Minibinder design against a HIT domain-containing protein from Bacillota

Target sequence: MGFKDFMNNQWPDQCMGCSVGKGDMLPPGGIIYGTENFVLHQDPDVPLSGFLIVAAKNHIRSIAELTLEESTELFQLVYKARVAMKEVCGINEVTIIQEERSGHFHLWLLPRYQWMNDKFGNSLNNIREIMNYSKENLKTENDIDAVLLAVEKLREAFN

Starting binder: MFNLEDAEKDLIFVFKSFKKVLKQGKKNGYSPKVVYQNAQQSILFAKRLLLRLLREARKNGGSSSSDEELKKEADEMVEFLVEAALKQLEER

The predicted pose of the binder on its target:
Amino acid sequence: MGFKDFMNNQWPDQCMGCSVGKGDMLPPGGIIYGTENFVLHQDPDVPLSGFLIVAAKNHIRSIAELTLEESTELFQLVYKARVAMKEVCGINEVTIIQEERSGHFHLWLLPRYQWMNDKFGNSLNNIREIMNYSKENLKTENDIDAVLLAVEKLREAFN
Amino acid sequence: MFNLEDAEKDLIFVFKSFKKVLKQGKKNGYSPKVVYQNAQQSILFAKRLLLRLLREARKNGGSSSSDEELKKEADEMVEFLVEAALKQLEER
Repeated sequence: MGFKDFMNNQWPDQCMGCSVGKGDMLPPGGIIYGTENFVLHQDPDVPLSGFLIVAAKNHIRSIAELTLEESTELFQLVYKARVAMKEVCGINEVTIIQEERSGHFHLWLLPRYQWMNDKFGNSLNNIREIMNYSKENLKTENDIDAVLLAVEKLREAFN
Repeated sequence: MFNLEDAEKDLIFVFKSFKKVLKQGKKNGYSPKVVYQNAQQSILFAKRLLLRLLREARKNGGSSSSDEELKKEADEMVEFLVEAALKQLEER
């Protein structure tokens, strides 16, 4: 059984990264930018404006599986994404996270807004709390529209 | 919380973004399928924003239009604007 994203779209019971990479499923707001081997999009589970994923299109587990050329492609996209988060969304602090146990390589680019620091502190220990709070509390039409607008603005800036 | 002026600006921006995605498609590393899907996402977002604008106008003007009627109106208005934008993209 797959999950429902924050727009209530049902995802298939398969690898999320593969679904996006093959074009079988579209994250909320669509794809922000794509390179030959990677894709940039909104995290589909947490409705936090500016919370981005950089993911491999193919089902690889680890950066250790990349060629040098692919690793360069990856970090150029991460750099462009980080710059766009600052210039387009006003995001001044980001936590970048990778865990290989998911089985499909992706990076979270998590914005660190002041309200998060005020409620939870500025530490790696509070990331789960921030994401859970966002999933439970950022569900109004205004919250969702802010997420979708950020995706539109970021896409416009990349193109 | 919902600001009509901001929503109108956002709607205009969404149409700008929609046209840019269609014009620049393949050259930005997108497959034709992704270009189409992204354009559809912009259209859906525009429909969402316009529906909110119509609901706010109903509240302020005392209209008796149902939610279903406003959704049809928003959908039709956005589809009309999309057709106009596609015609503009065909001009050089």

All structures and binding effects described here were computed, and none was measured in an experiment.

Step 1. V21->T was predicted to bind better than the starting design and became the current lead. In the binder's first helix, V21 had rested against target R155, whereas threonine only grazed R155 and N159. Binder Q24 also lost its contact with target N159. A hydroxyl may suit these polar neighbors better than a methyl group, but the lighter contacts did not themselves explain the gain.

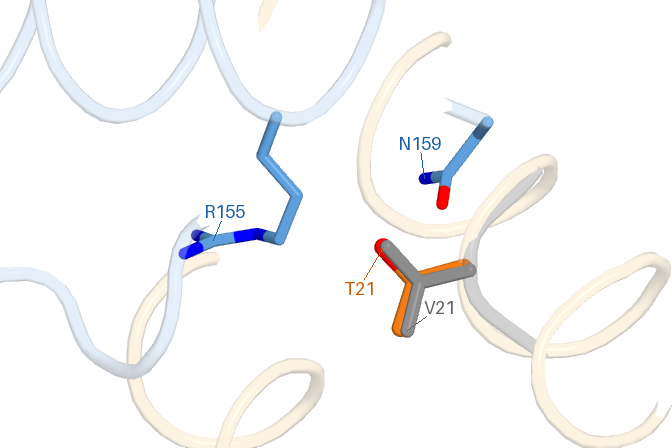
V21->T beside target R155 and N159, with the old side chain in gray, the new one in orange and target residues in blue. The close-ups each come from a single predicted structure, whose polar contacts are dashed; the text counts only contacts that most of the models share.

Step 2. F13->H + V14->A + R48->Y came out far behind the current lead in the prediction and was dropped. The variant could not be placed reliably on the target, so its contacts were unknown. In the first helix, F13 had covered target E152, K153 and E156, while V14 only brushed E152. In the second, R48 had lain against target I144 and L148 and formed a salt bridge with D145. Histidine offers less nonpolar surface than phenylalanine, and tyrosine has no positive charge, so either could have contributed.

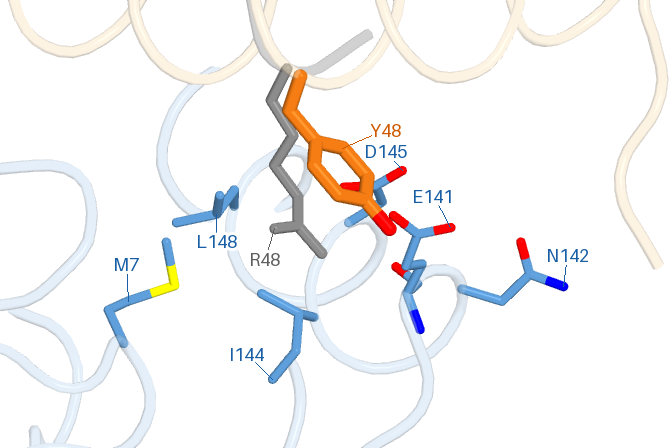
R48->Y, laid onto the earlier design's pose, with target M7, E141, N142, I144, D145 and L148.

Step 3. Q41->D + R55->Y was predicted to destabilize the complex severely, leaving no dependable binding arrangement, and was set aside. Q41, in the second helix, had lain along target loop residues L26, G29 and G30 and hydrogen-bonded to the G29 backbone. R55 had paired with target E141. Aspartate is shorter and lacks glutamine's amide donor, and tyrosine cannot form a salt bridge, but the two effects could not be separated.

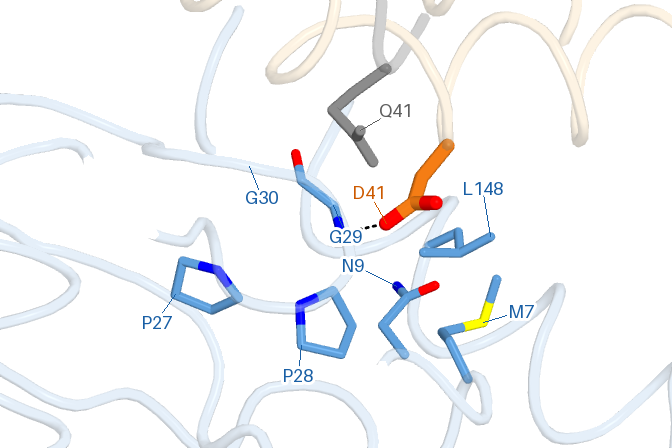
Q41->D with target M7, N9, P27, P28, G29, G30 and L148.

Step 4. L4->P + Y30->L was predicted to improve binding, and both changes were carried forward. Position 4 had no lasting target contact before or after. In the loop following the first helix, Y30 had touched target Y33 and hydrogen-bonded to the I32 backbone. Leucine instead settled against target I31, a natural nonpolar partner, and binder N28 gained a backbone-to-backbone hydrogen bond with target G34. The smaller residue may have let the binder sit more closely along this strand, though a contribution from the proline could not be excluded.

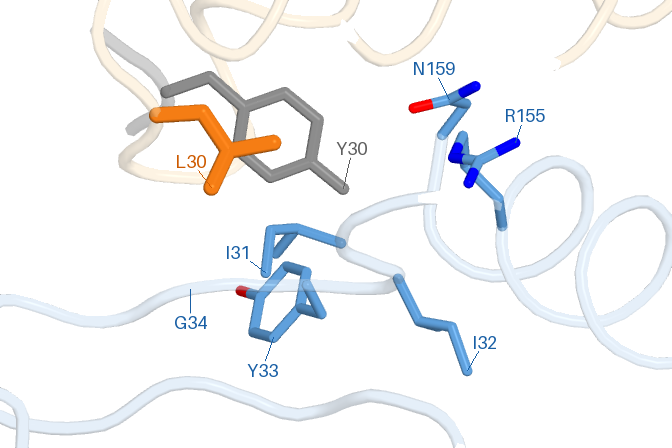
Y30->L with target I31, I32, Y33, G34, R155 and N159.

Step 5. With D10->V + F45->Y + R52->Q, the binder was predicted to bind much worse, and the current lead stood. The modelled placement was too uncertain to give new contacts. D10 had touched target L149, and F45, in the second helix, had spread across D145, L148, L149 and E152. R52 had formed salt bridges with target E141 and D145 and a hydrogen bond with N142. An added hydroxyl near the leucines and a lost charge near the acids were both plausible costs.

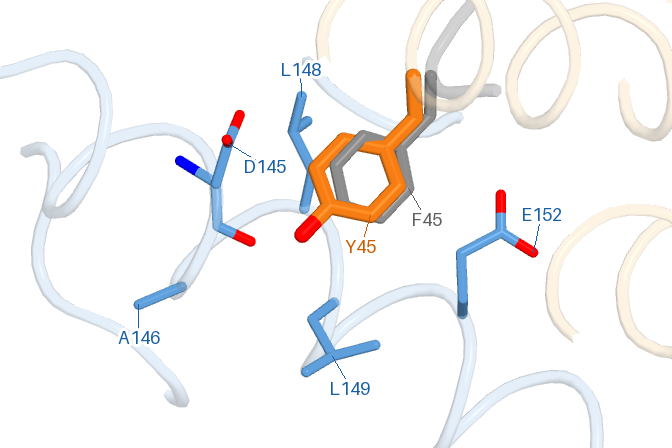
F45->Y, laid onto the earlier design's pose, with target D145, A146, L148, L149 and E152.

Step 6. Q41->V + S42->N fell far behind in the prediction and was not kept. Locally little changed: valine still touched target L26 and G29, and asparagine hydrogen-bonded to target E152 as serine had. Binder Q37 even gained a hydrogen bond to the target G23 backbone. The losses lay in the first helix, where S17 gave up its hydrogen bond to target E152, K16 its salt bridge with E156, and K20 its hydrogen bond to the E156 backbone. The new side chains may have shifted how the two helices sat on the target.

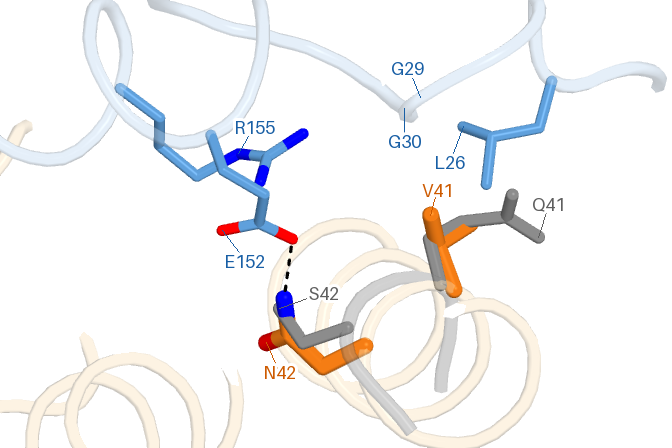
Q41->V + S42->N with target L26, G29, G30, E152 and R155.

Step 7. F45->T was predicted to impair binding and was discarded. The phenyl ring had spanned target D145, L148, L149 and E152, but threonine only skimmed L148 and E152. Binder K16 and K20 again lost their bonds to target E156. This single change suggested that the leucine patch needed a large nonpolar side chain to cover it.

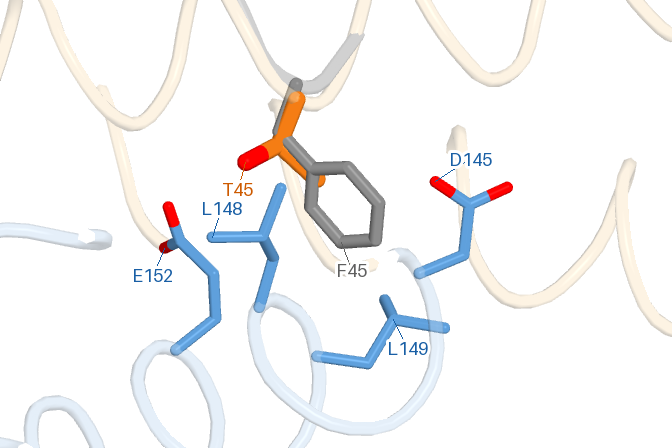
F45->T with target D145, L148, L149 and E152.

Step 8. S17->R + N28->L + N38->T was predicted to stabilize the complex, and the variant became the current lead. S17 had hydrogen-bonded to target E152. Arginine lay along E152, R155 and E156 and formed a salt bridge with E156, despite the like charge of R155 nearby. At the end of the first helix, L28 gave up asparagine's hydrogen bond to target N159 but kept the contact with Y33 and the backbone bond to G34, and now also rested against R155, F158 and N159. In the second helix, T38 preserved the hydrogen bond to the target I31 backbone and stayed against G30 and R155, with less contact to I31. Elsewhere, binder F13 reached target L149 and Q41 regained G30, while K20 drew back from E156. The new salt bridge and wider nonpolar coverage were both plausible sources of the shared gain.

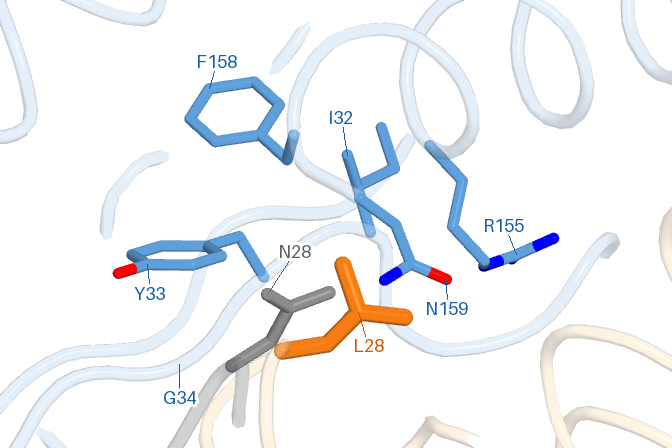
N28->L with target I32, Y33, G34, R155, F158 and N159.

Step 9. F15->A + F45->T was predicted to impair binding heavily, and neither change was retained. Threonine held on to target L148 alone. Binder Q41 lost its hold on the G29 backbone and G30, and L28 left N159. New contacts from binder V14 and R17 to target E152, and from L49 to D145, evidently did not compensate. F15 had no steady target contact, so any added cost from alanine was presumably indirect, perhaps through the binder's own fold.

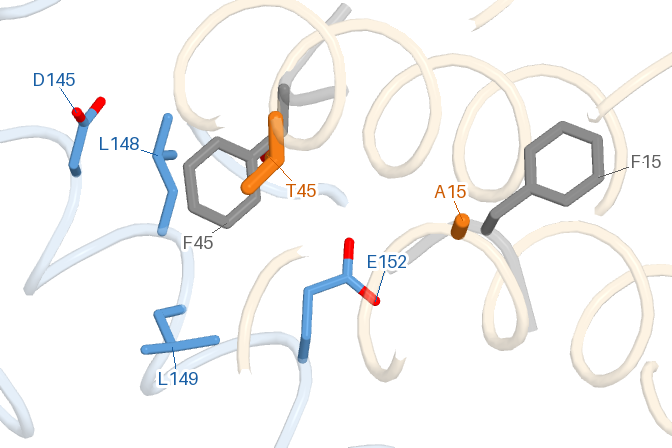
F15->A + F45->T with target D145, L148, L149 and E152.

Step 10. G61->Q + S64->D left predicted binding about the same, and the current lead was unchanged. These positions, at the end of the second helix and in the following loop, made no sustained target contact in either form, which probably explained their tolerance.

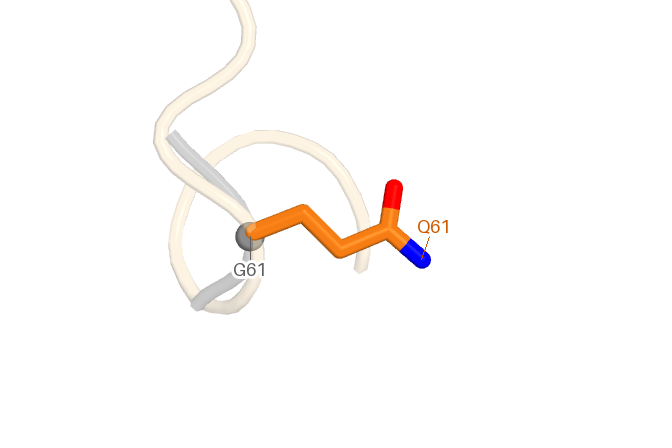
G61->Q, with no target residue close enough to be drawn.

Step 11. F13->M was predicted to bind far worse and was dropped. Phenylalanine had covered target L149, E152, K153 and E156, whereas methionine touched only E152. Being nonpolar was apparently not enough: a broad, rigid ring seemed better able to lie across the leucine and the carbon stems of the charged side chains.

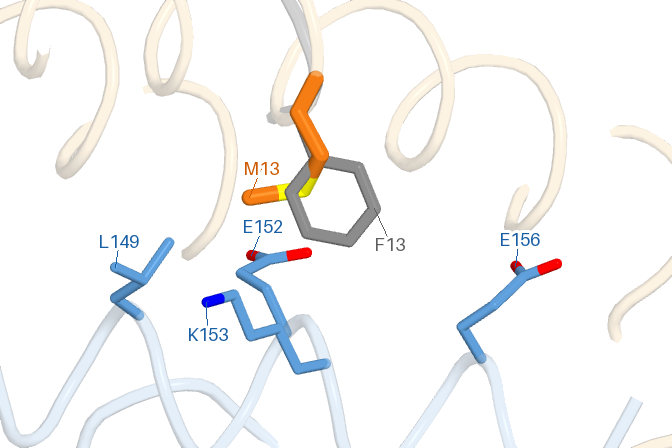
F13->M with target L149, E152, K153 and E156.

Step 12. F2->R + Q24->F + R52->I came out behind in the prediction and was not adopted. The backbones of binder R2 and F24 formed hydrogen bonds with target N142 and N159, respectively, where there had been only glancing contact. Isoleucine at 52 merely brushed target D145, losing arginine's salt bridges with E141 and D145 and its hydrogen bonds to N142 and the E141 backbone. Leaving this acidic patch without that partner was the likeliest cost, although it was not tested alone.

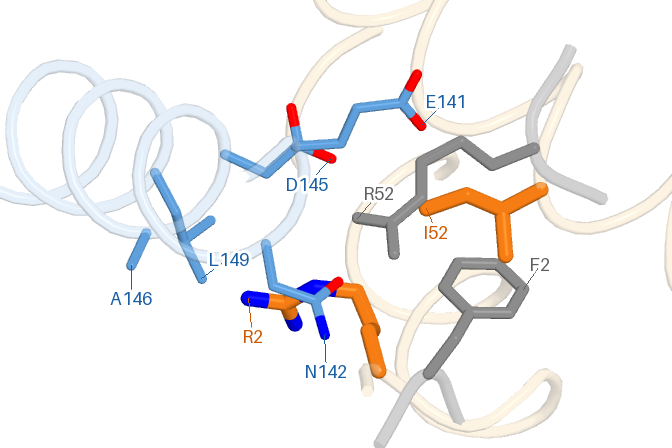
F2->R + R52->I with target E141, N142, D145, A146 and L149.

Step 13. R17->K was predicted to destabilize the complex, so arginine stayed. Lysine kept the salt bridge and contact with target E156 but no longer lay against E152 or R155, and binder F13 lost touch with E156. Since the charge was preserved, arginine's advantage probably came from its reach and flat guanidinium group.

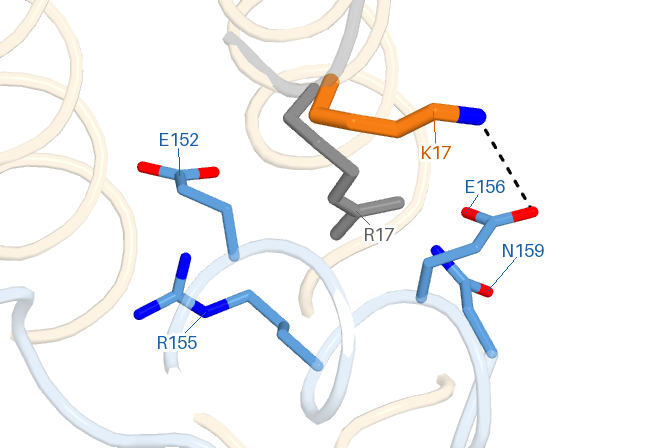
R17->K with target E152, R155, E156 and N159.

Step 14. For F13->W, the prediction was worse binding, and phenylalanine was kept. Tryptophan covered the same target residues, L149, E152, K153 and E156, and binder V14 gained a contact with E152. However, binder R17, one helical turn away, lost its contacts with target E152 and R155. The larger ring may have crowded the arginine, which would mean that position 13 had to cover its patch while leaving its neighbor room.

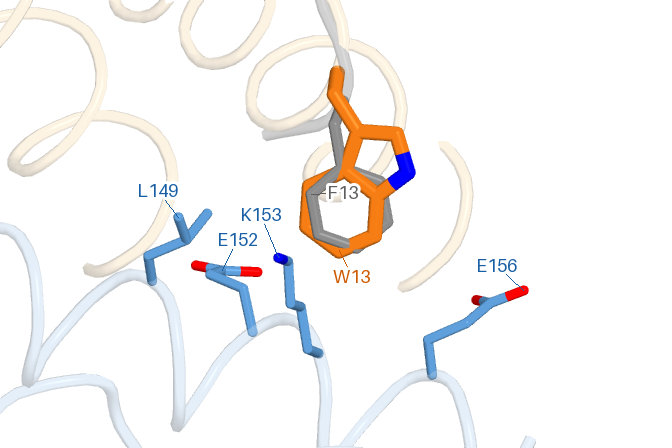
F13->W with target L149, E152, K153 and E156.

Step 15. R17->Q + L28->F + R48->A was predicted to destabilize the complex greatly and was set aside. Glutamine touched only target E152, without the E156 salt bridge. F28 kept most of leucine's contacts but missed target F158. Alanine gave up R48's contacts with target M7 and I144 and its salt bridge with D145, and binder R52 lost its bond to the E141 backbone. Removing both arginines probably mattered, though no single change could be blamed.

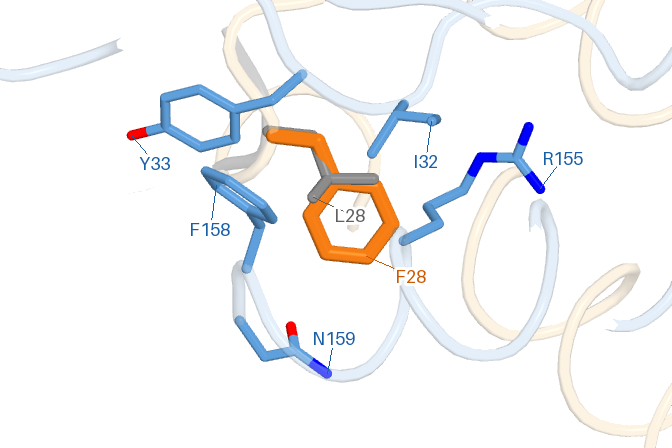
L28->F with target I32, Y33, R155, F158 and N159.

Step 16. M1->S + Q88->E made no appreciable difference in the prediction and was not carried forward. The binder's first residue only grazed target N142 in either form, and position 88, in the third helix, stayed out of steady contact.

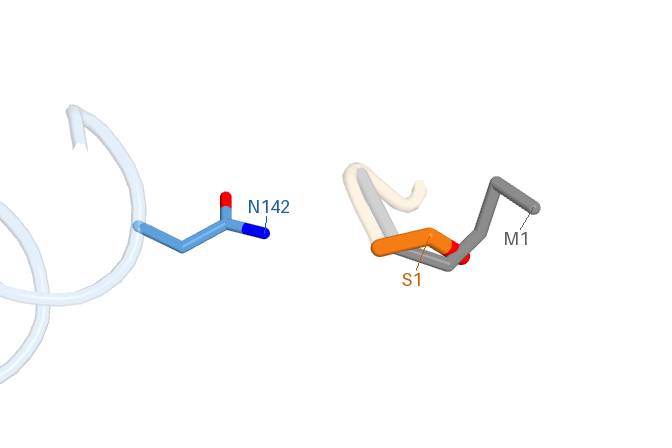
M1->S with target N142.

Step 17. M1->S + R52->K came out roughly level with the current lead in the prediction and did not replace it. S1 made no steady contact. Lysine still touched target E141 and kept the D145 salt bridge and N142 hydrogen bond, but lost arginine's salt bridge and backbone bond with E141. Binder Q41 and R48 also slipped off target G30 and I144, respectively. Unlike position 17, position 52 seemed adequately served by either long, positive side chain.

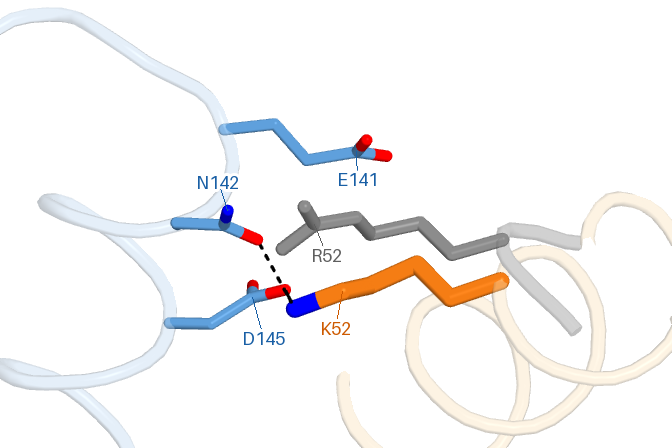
R52->K with target E141, N142 and D145.

Step 18. D10->E + L49->M was predicted to bind far worse and was discarded. In the first helix, glutamate kept the contact with target L149 and added a salt bridge with K153. In the second, methionine brushed target D145 as leucine had, and binder R48 gained a contact with L148. Binder F13, however, lost target L149, E152 and K153. One or both changes may have displaced the ring, at a cost the new salt bridge could not repay.

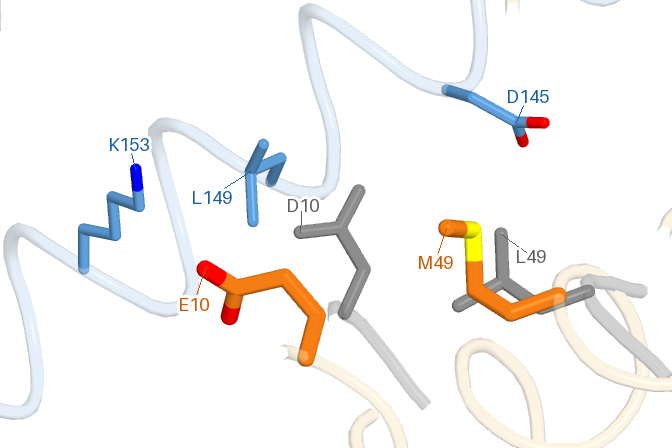
D10->E + L49->M with target D145, L149 and K153.

The best design was the one from step 8, carrying L4->P + S17->R + V21->T + N28->L + Y30->L + N38->T. It was predicted to bind far better than the starting binder, with a confidently modelled interface.

Final binder: MFNPEDAEKDLIFVFKRFKKTLKQGKKLGLSPKVVYQTAQQSILFAKRLLLRLLREARKNGGSSSSDEELKKEADEMVEFLVEAALKQLEER

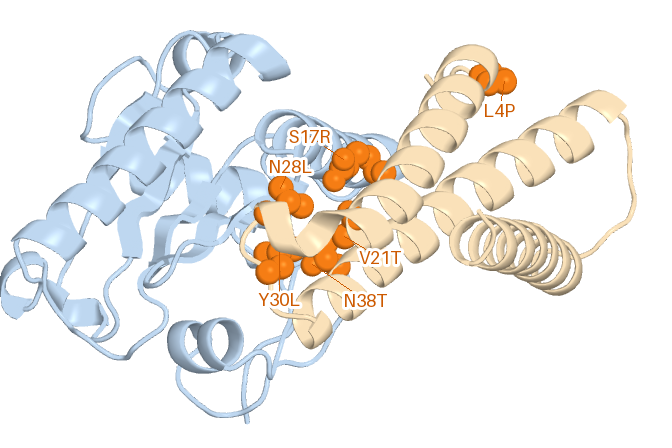
The whole final complex, with the target in pale blue, the binder in pale orange and side chains that differ from the start as orange spheres.

Against this target, the predictions favored phenylalanine at binder positions 13 and 45, covering the target helix around L148, L149 and E152. Methionine or tryptophan at 13 and threonine at 45 each impaired predicted binding alone. They also favored positive side chains facing the target's acids: arginine specifically at 17, beside E156, and arginine or lysine at 52, near E141 and D145. Binder R48 and R55 added salt bridges to the latter patch, and every variant that neutralized one of these arginines came out behind, though always alongside other changes.

Along the target's loop and strand from L26 to G34, the favored design used leucines at binder positions 28 and 30, hydrogen bonds from T38 and Q41 to the target backbone, and a small threonine at 21 near target R155 and N159. S42 supplied a hydrogen bond to target E152. Of these, only the choice at 21 was tested alone. The predictions argued against shrinking the aromatic anchors, removing the positive charges, or adding a salt bridge at the expense of the contacts made by binder F13 and R17.